Student: The target is a nucleotidyltransferase domain-containing protein from a Nitrospirota bacterium.

Target sequence: MATKALKRENRPELRGFVRGVSRDLGDLLEEIILFGSAARGSLKPDSDIDVLVVLKRRSLSSSREVTRLATEMLLRYGRYLSVKIMTRRMFQNLLRLETPFMLNIRRDGKVLWKKG

Starting nanobody: QVQLVESVGGLVQPGDSLRLSCAASGPTFGILLTAWFRQVPGKEREFVSHITILGKSRYADSVEGRFTISRDSAKRTVYLQMNTLAPEDTAAYYCAAAGPLGGGFSFRRAIVSWGQGTLVTVSS

Computed backbone of the complex, before any changes:
């Protein structure tokens, strides 16, 4: 009943991803947000899980590590994670501009992890 | 480019079983999973099942419990065992090979190679 709304945060591929990203990126990691069909509760067997990773700074090494972890979750759990990466500054800029993407995050997004 | 060749399909009766194979040749580095799709004329290709190189599988709801995907890495072959076939399973079946999903692309955009397809007909 009420606890079924938390199933998406209990998905092993999401837990593994969040744990791995927080461990490997440490202080660079600001926030991880679930969005798209998984956040709306409409995930199909072949659906990707959409995830936004907000970092303090963007770099090739941090992007590669996030991609490596997403690939690991695919191999272990059979689910693609479609990961978008942006800085906190870019996230706030897109919020101010009210882009369609950011409005969808505001409407449907679920915070999986936040620094703090 | 990895090349994929499906086995010959067939004409079967409702309730029958049929096993399809998908043999890979050429370079497979970077391939993370193999999938089966099917297509009825006039419709988009529909996901059936996939299996990762570590053996983790997923199925469309319409085939779960009836179809089984498996792999034999030594033979570079993926199989689709189709049991309890019904007329709605009639389609062209395609195998596909997929790699990593970088930059937020979808699963279908991770597909790098398709087989030519094989027809399975389940009489009514």
């Amino acid at each position: 009943m009420a606890t079924k709304a938390l199933k998406r945060e209990n998905r092993p591929e999401l837990r593994g991803f969040v744990r791995g990203v927080s461990r490997d990126l440490g202080d660079l990691l600001e926030e991880i947000i679930l969005f798209g069909s998984a956040a709306r509760g409409s995930l199909k067997p072949d659906s990707d899980i959409d995830v936004l990773v907000v970092l303090k700074r963007r770099s090739l090494s941090s992007s590669r590590e996030v991609t490596r972890l997403a690939t690991e979750m695919l191999l272990r759990y059979g689910r693609y994670l479609s990961v978008k990466i942006m800085t906190r500054r870019m996230f706030q800029n897109l919020l101010r501009l009210e882009t369609p993407f950011m409005l969808n995050i505001r409407r449907d997004g679920k915070v999986l992890w936040k620094k703090g | 480019q990895v090349q994929l060749v499906e086995s010959v399909g067939g004409l079967v009766q409702p309730g029958d079983s049929l096993r399809l194979s998908c043999a890979a040749s050429g370079p497979t580095f970077g391939i993370l999973l193999t999938a089966w799709f099917r297509q009825v004329p006039g419709k988009e290709r529909e996901f059936v099942s996939h299996i990762t190189i570590l053996g983790k599988s997923r199925y469309a709801d319409s085939v779960e419990g009836r179809f089984t995907i498996s792999r034999d890495s030594a033979k570079r072959t993926v199989y689709l065992q189709m049991n309890t076939l019904a007329p709605e399973d009639t389609a062209a079946y395609y195998c596909a090979a997929a790699g990593p999903l970088g930059g937020g692309f979808s699963f279908r955009r991770a597909i790098v190679s398709w087989g030519q397809g094989t027809l399975v007909t389940v009489s009514s």

All structures and binding effects here are predicted by computation rather than measured.

The first variant gives the nanobody tyrosine in place of Leu33 and histidine in place of Gly104. What happens?

Tutor: Leu33 rests against target Tyr80, and the Gly104 backbone hydrogen-bonds to target Ser82. Predicted binding is greatly reduced, and no reliable pose emerges. Either larger side chain may crowd the interface.

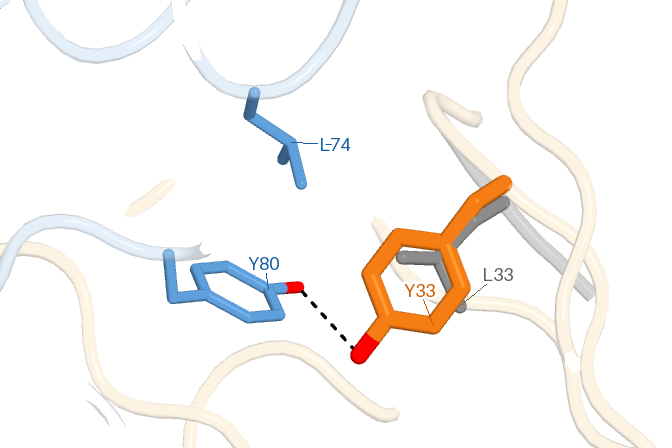
Tyrosine in place of Leu33 near target Leu74 and Tyr80, with the old side chain gray, the new one orange and target residues blue. Only one of the repeated predictions is pictured each time, with dashes for its possible hydrogen bonds; the text counts only contacts that most of the models share.

Student: What about glutamate in place of Leu101 and isoleucine in place of Gly103?

Tutor: Leu101 contacts target Tyr80 and Ser82, while Gly103 grazes target Val83. The predicted loss is large, with no dependable placement. Putting charge at a nonpolar contact or stiffening the CDR3 loop could be responsible.

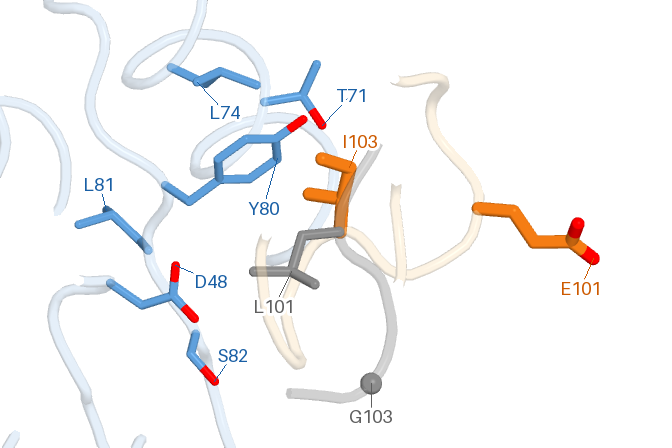
Glutamate in place of Leu101 and isoleucine in place of Gly103, overlaid on the earlier pose near target Tyr80 and Ser82.

Student: And aspartate in place of Arg58, phenylalanine in place of Gly99 and asparagine in place of Gly104?

Tutor: The binder's Arg58, in CDR2, hydrogen-bonds to the target backbone at Tyr77 and Gly78, close to the like-charged target Arg79. The glycine backbones bond to target Tyr80 and Ser82. This variant is predicted to bind far more weakly. Its pose is uncertain, but losing the glycines may outweigh any relief of repulsion.

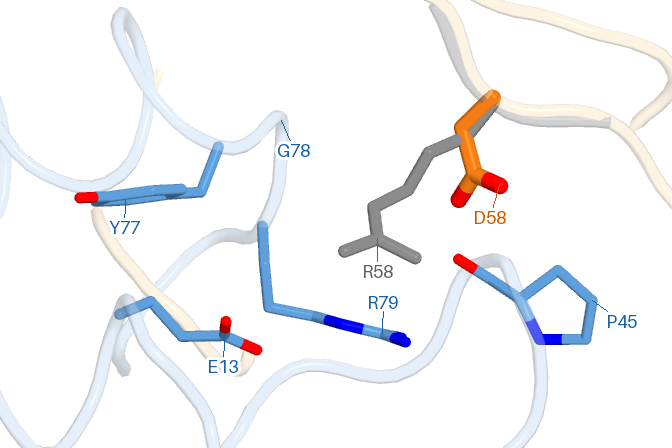
Aspartate in place of binder Arg58, overlaid on the earlier pose near target Gly78 and Arg79.

Student: How about phenylalanine in place of Leu33, valine in place of Thr52 and tryptophan in place of Leu101?

Tutor: Both leucines touch target Tyr80, and Thr52 hydrogen-bonds to the backbone of target Leu75. Predicted binding falls sharply, leaving no convincing pose. Valine lacks threonine's hydroxyl, and the aromatic rings may be too bulky.

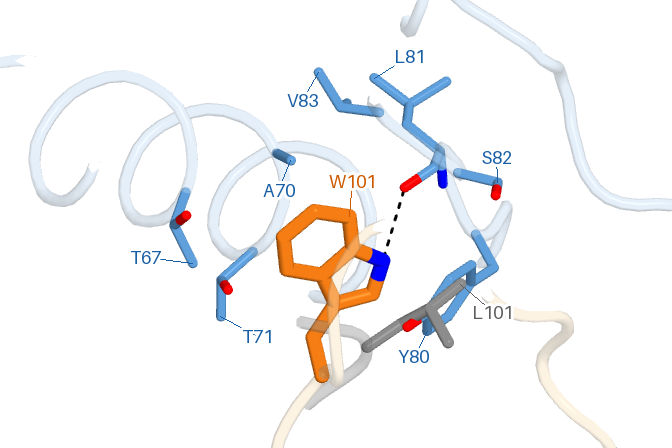
Tryptophan in place of Leu101, near target Tyr80 and Ser82.

Student: Suppose valine in place of Thr52 comes with glutamate in place of Phe107?

Tutor: Thr52 holds target Leu75, while Phe107 lies against target Asp46 and Tyr80 and bonds through its backbone to target Asp48. Again there is a large predicted loss and no settled pose. Those aspartates could repel glutamate, though the missing hydroxyl is also suspect.

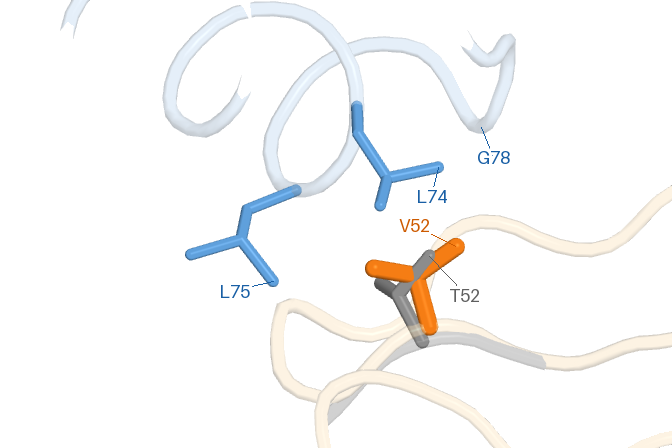
Valine in place of Thr52, overlaid on the earlier pose near target Leu74 and Leu75.

Student: What of methionine in place of Arg58, alanine in place of Phe105 and valine in place of Phe107?

Tutor: Binder Arg58 sits by target Arg79, Phe105 brushes target Asp48 and Ser82, and Phe107 meets target Asp46 and Tyr80. Predicted binding is improved, so this replaces the starting design as the current lead. Met58 gives up the hydrogen bonds but nestles against target Pro45, Gly78 and Arg79. Ala105 keeps its light contacts, Val107 retains only target Tyr80, and binder His50 leaves target Gly78. Removing charge repulsion plausibly helps, though no mutation is tested alone.

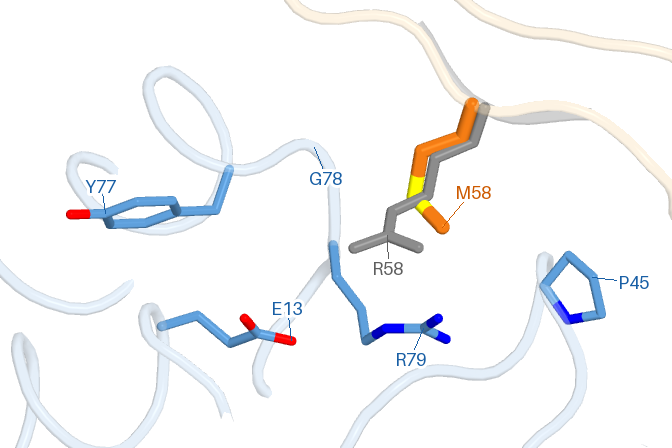
Methionine in place of binder Arg58, near target Pro45, Gly78 and Arg79.

Student: On that lead, what do leucine in place of Tyr59 and valine in place of Ala98 do?

Tutor: Tyr59 only skims target Pro45, and Ala98 target Tyr80. Predicted binding is much reduced. The nanobody shifts, gaining contacts with target Leu74 and Pro45 but losing others, including Gly99's bond to target Tyr80. The original residues may support the loops' shape.

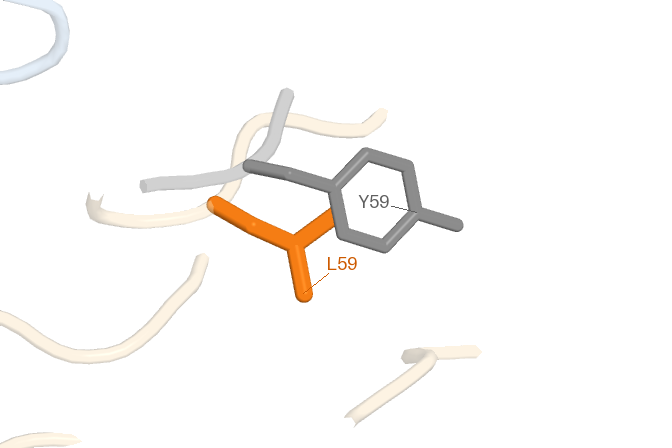
Leucine in place of Tyr59, with no target residue close enough to draw.

Student: And serine in place of Gly104 with leucine in place of Ala105?

Tutor: Gly104 bonds to target Ser82, and Ala105 lightly touches target Asp48 and Ser82. The result is a large predicted loss, without a trustworthy pose. Position 105 has already accommodated phenylalanine, so suspicion leans toward losing glycine's flexibility.

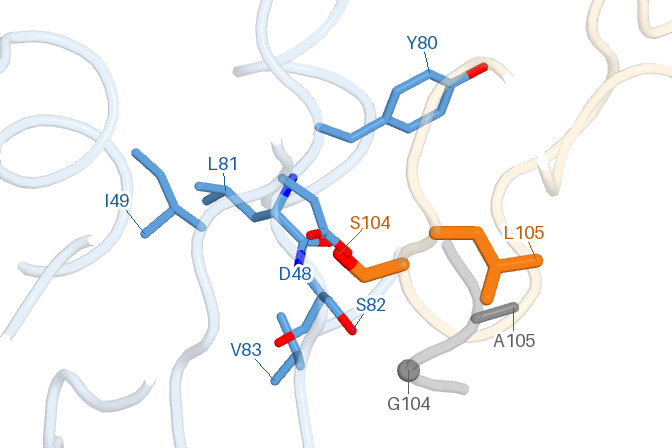
Serine in place of Gly104 and leucine in place of Ala105, overlaid on the earlier pose near target Asp48 and Ser82.

Student: What about alanine in place of both Lys56 and Ser57?

Tutor: Lys56 leans on target Arg76 and Tyr77, while Ser57 has no lasting contact. The variant is predicted to bind more tightly and becomes the current lead. Ala56 keeps target Tyr77, Ala57 stays out of contact, and binder Thr52 gains target Leu74. Removing a positive charge beside a target arginine may again help.

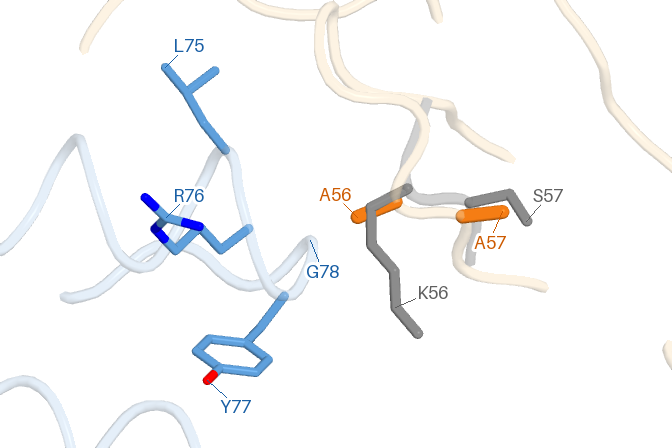
Alanine in place of Lys56 and Ser57, near target Arg76 and Tyr77.

Student: Then proline in place of Ala56, tyrosine in place of Ala98 and serine in place of Gly104?

Tutor: Ala56 contacts target Tyr77, Ala98 grazes target Tyr80, and Gly104 now just brushes target Asp48 and Ser82. Predicted binding drops steeply. In a shifted pose, Pro56 reaches target Arg76 and the Ser104 backbone bonds to target Thr67, but binder Leu101 and Ala110 lose target Ser82 and Tyr80, respectively. Altered loop shape is a possible cause.

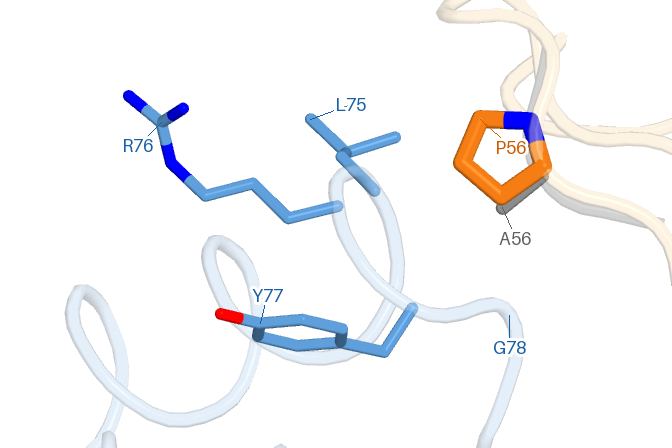
Proline in place of Ala56, near target Arg76 and Tyr77.

Student: How do leucine in place of Pro100 and isoleucine in place of Ala110 fare?

Tutor: Pro100 hardly reaches target Tyr80, while Ala110 sits against it. There is a large predicted gain, making this the current lead. Leu100 settles among target Ala70, Thr71, Leu74 and Tyr80, whereas Ile110 only skims that tyrosine. The pose shifts: binder Leu101 leaves target Tyr80 and Ser82, and the backbones of binder Gly103 and Gly104 bond to target Thr67 and Ser63. Leucine probably fills a largely nonpolar hollow beside the helix, although Ile110 may contribute.

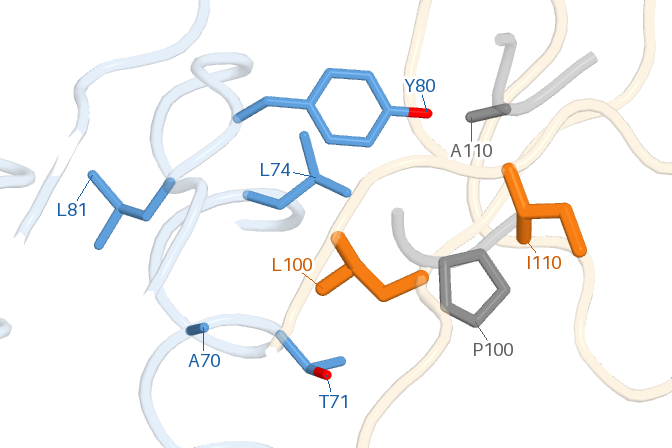
Leucine in place of Pro100 and isoleucine in place of Ala110, with target Ala70, Thr71, Leu74 and Tyr80.

Student: What follows from phenylalanine in place of Leu100 and aspartate in place of Gly102?

Tutor: Leu100 occupies that hollow, and Gly102 grazes target Thr67. Predicted binding is greatly reduced. Phe100 keeps the same neighbours and Asp102 hydrogen-bonds to target Thr67, but binder Gly103 loses its bond there and binder Val107 loses its packing against target Val83. Either mutation may displace the loop.

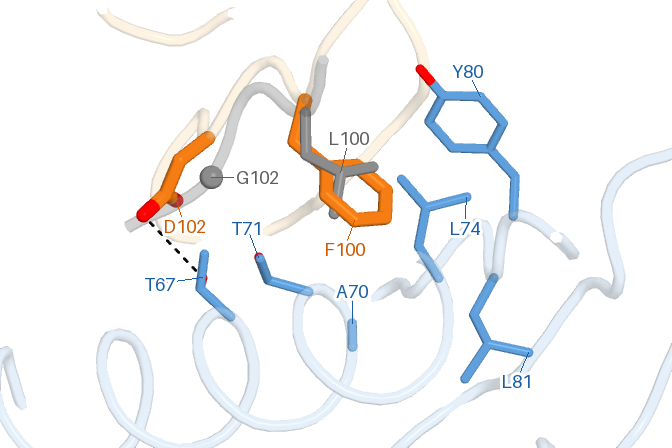
Phenylalanine in place of Leu100 and aspartate in place of Gly102, near target Thr67, Leu74 and Tyr80.

Student: And isoleucine in place of Leu32, glutamate in place of Ile53 and arginine in place of Ser106?

Tutor: Leu32, in CDR1, covers target Thr71, Leu74 and Leu75. Ile53 also meets target Leu75, and Ser106 brushes target Val83 and Lys84. Far weaker binding is predicted, with no clear pose. Glutamate may suit the hydrophobic helix face poorly, and arginine could repel the lysine.

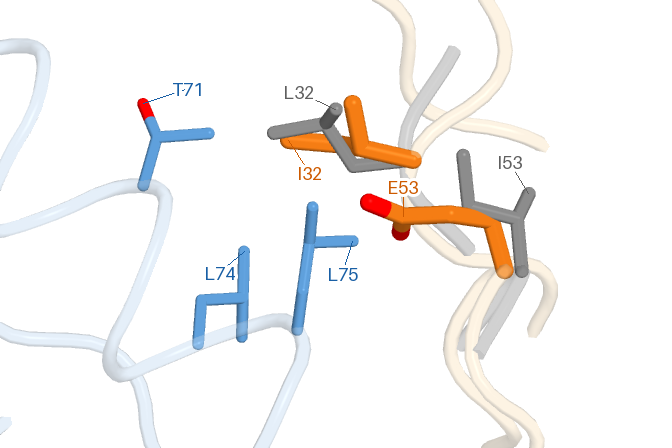
Isoleucine in place of Leu32 and glutamate in place of Ile53, overlaid on the earlier pose near target Thr71, Leu74 and Leu75.

Student: What if isoleucine in place of Leu32 accompanies serine in place of Ala105?

Tutor: Leu32 covers that helix face, and Ala105 now pairs backbone to backbone with target Ile85. The predicted loss is large. Ile32 retains only target Leu75, and Ser105 drifts toward target Ser63 and Thr67, losing the pairing. New backbone bonds form elsewhere, but apparently cannot offset the poorer packing and lost strand contact.

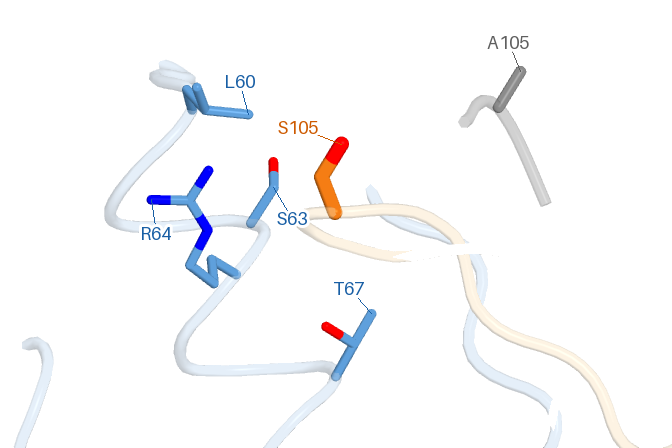
Serine in place of Ala105 near target Ser63 and Thr67, with the old binder overlaid on the new pose.

Student: How about histidine in place of Leu100 and leucine in place of Gly103?

Tutor: Leu100 fills the hollow, and Gly103 bonds to target Thr67. Predicted binding declines sharply. His100 hydrogen-bonds to target Thr71 but loses target Ala70 and Leu74, while Leu103 forfeits the backbone bond and merely grazes target Arg64. The new polar contact seems a poor trade.

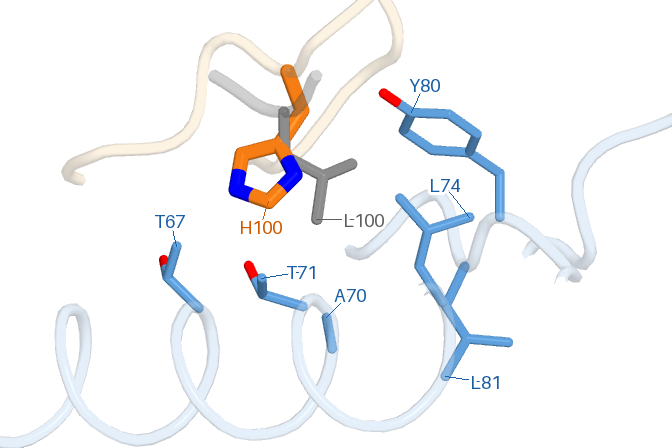
Histidine in place of Leu100, near target Ala70, Thr71, Leu74 and Tyr80.

Student: What of asparagine in place of both Gly99 and Ser106, with serine in place of Arg109?

Tutor: Gly99 bonds to target Tyr80, and Ser106 skims the target strand. Arg109 forms a salt bridge with target Asp48, bonds to the backbone of target Asp46 and rests on target Tyr80. This variant is predicted to bind much more weakly. The pose moves, Asn99 and Ser109 make no stable contact, and Asn106 touches only lightly. Losing the salt bridge and glycine's bond probably loosens the loop.

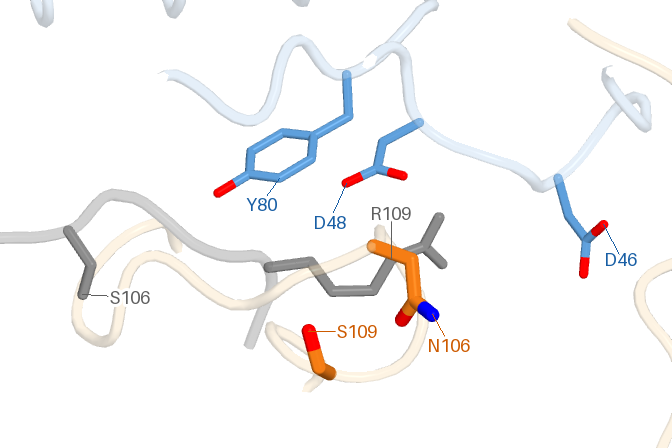
Serine in place of Arg109 and asparagine in place of Ser106 near target Asp46, Asp48 and Tyr80, with the old binder overlaid on the new pose.

Student: And isoleucine in place of Leu100, with leucine in place of both Ala105 and Val107?

Tutor: Leu100 sits in the hollow, Ala105 and Val107 pair with the backbone of target Ile85 and Val83, and Val107 also contacts target Thr67. Predicted binding is greatly reduced. Both pairings survive, and the new leucines add target Arg58 and Val66, while Ile100 loses target Ala70. Isoleucine's branching may fit less well, but the contacts don't explain so large a loss.

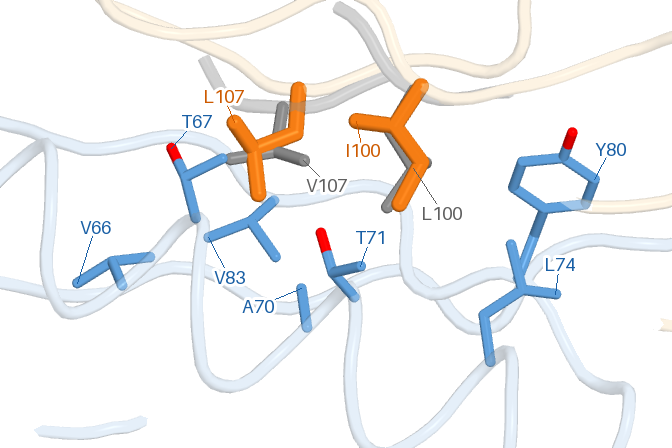
Isoleucine in place of Leu100 and leucine in place of Val107, near target Val66, Ala70 and Val83.

Student: Which design is best overall?

Tutor: The current lead, carrying Ala56, Ala57, Met58, Leu100, Ala105, Val107 and Ile110. It is predicted to bind far more tightly than the start, with a confidently modelled interface.

Its sequence: QVQLVESVGGLVQPGDSLRLSCAASGPTFGILLTAWFRQVPGKEREFVSHITILGAAMYADSVEGRFTISRDSAKRTVYLQMNTLAPEDTAAYYCAAAGLLGGGASVRRIIVSWGQGTLVTVSS

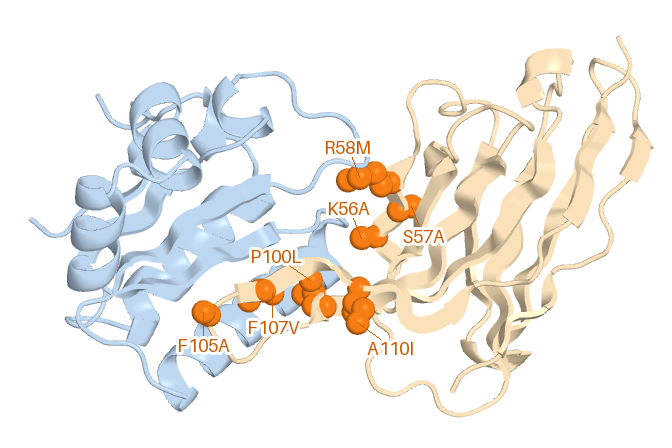
The final complex, with the target pale blue, the binder pale orange and side chains that differ from the start as orange spheres.

Student: So what does this target want from a binder?

Tutor: The predictions favor aliphatic side chains over the target helix from Ala70 to Leu75 and the nearby Tyr80. The binder supplies Leu32, Leu33, Ile53, Leu54 and Leu100, with Thr52 adding a hydrogen bond. They also favor compact binder residues at 105 and 107, pairing with the target strand, and arginine at 109, facing target Asp48. Binder positions 56 and 58 do well uncharged, near the target's arginines.

Because the mutations come in groups, individual preferences remain inferences. Still, the predictions argue against replacing the binder's glycines at 99 and 102 to 104, putting charge on the hydrophobic helix face, or exchanging its Leu100 for an aromatic, polar or differently branched side chain.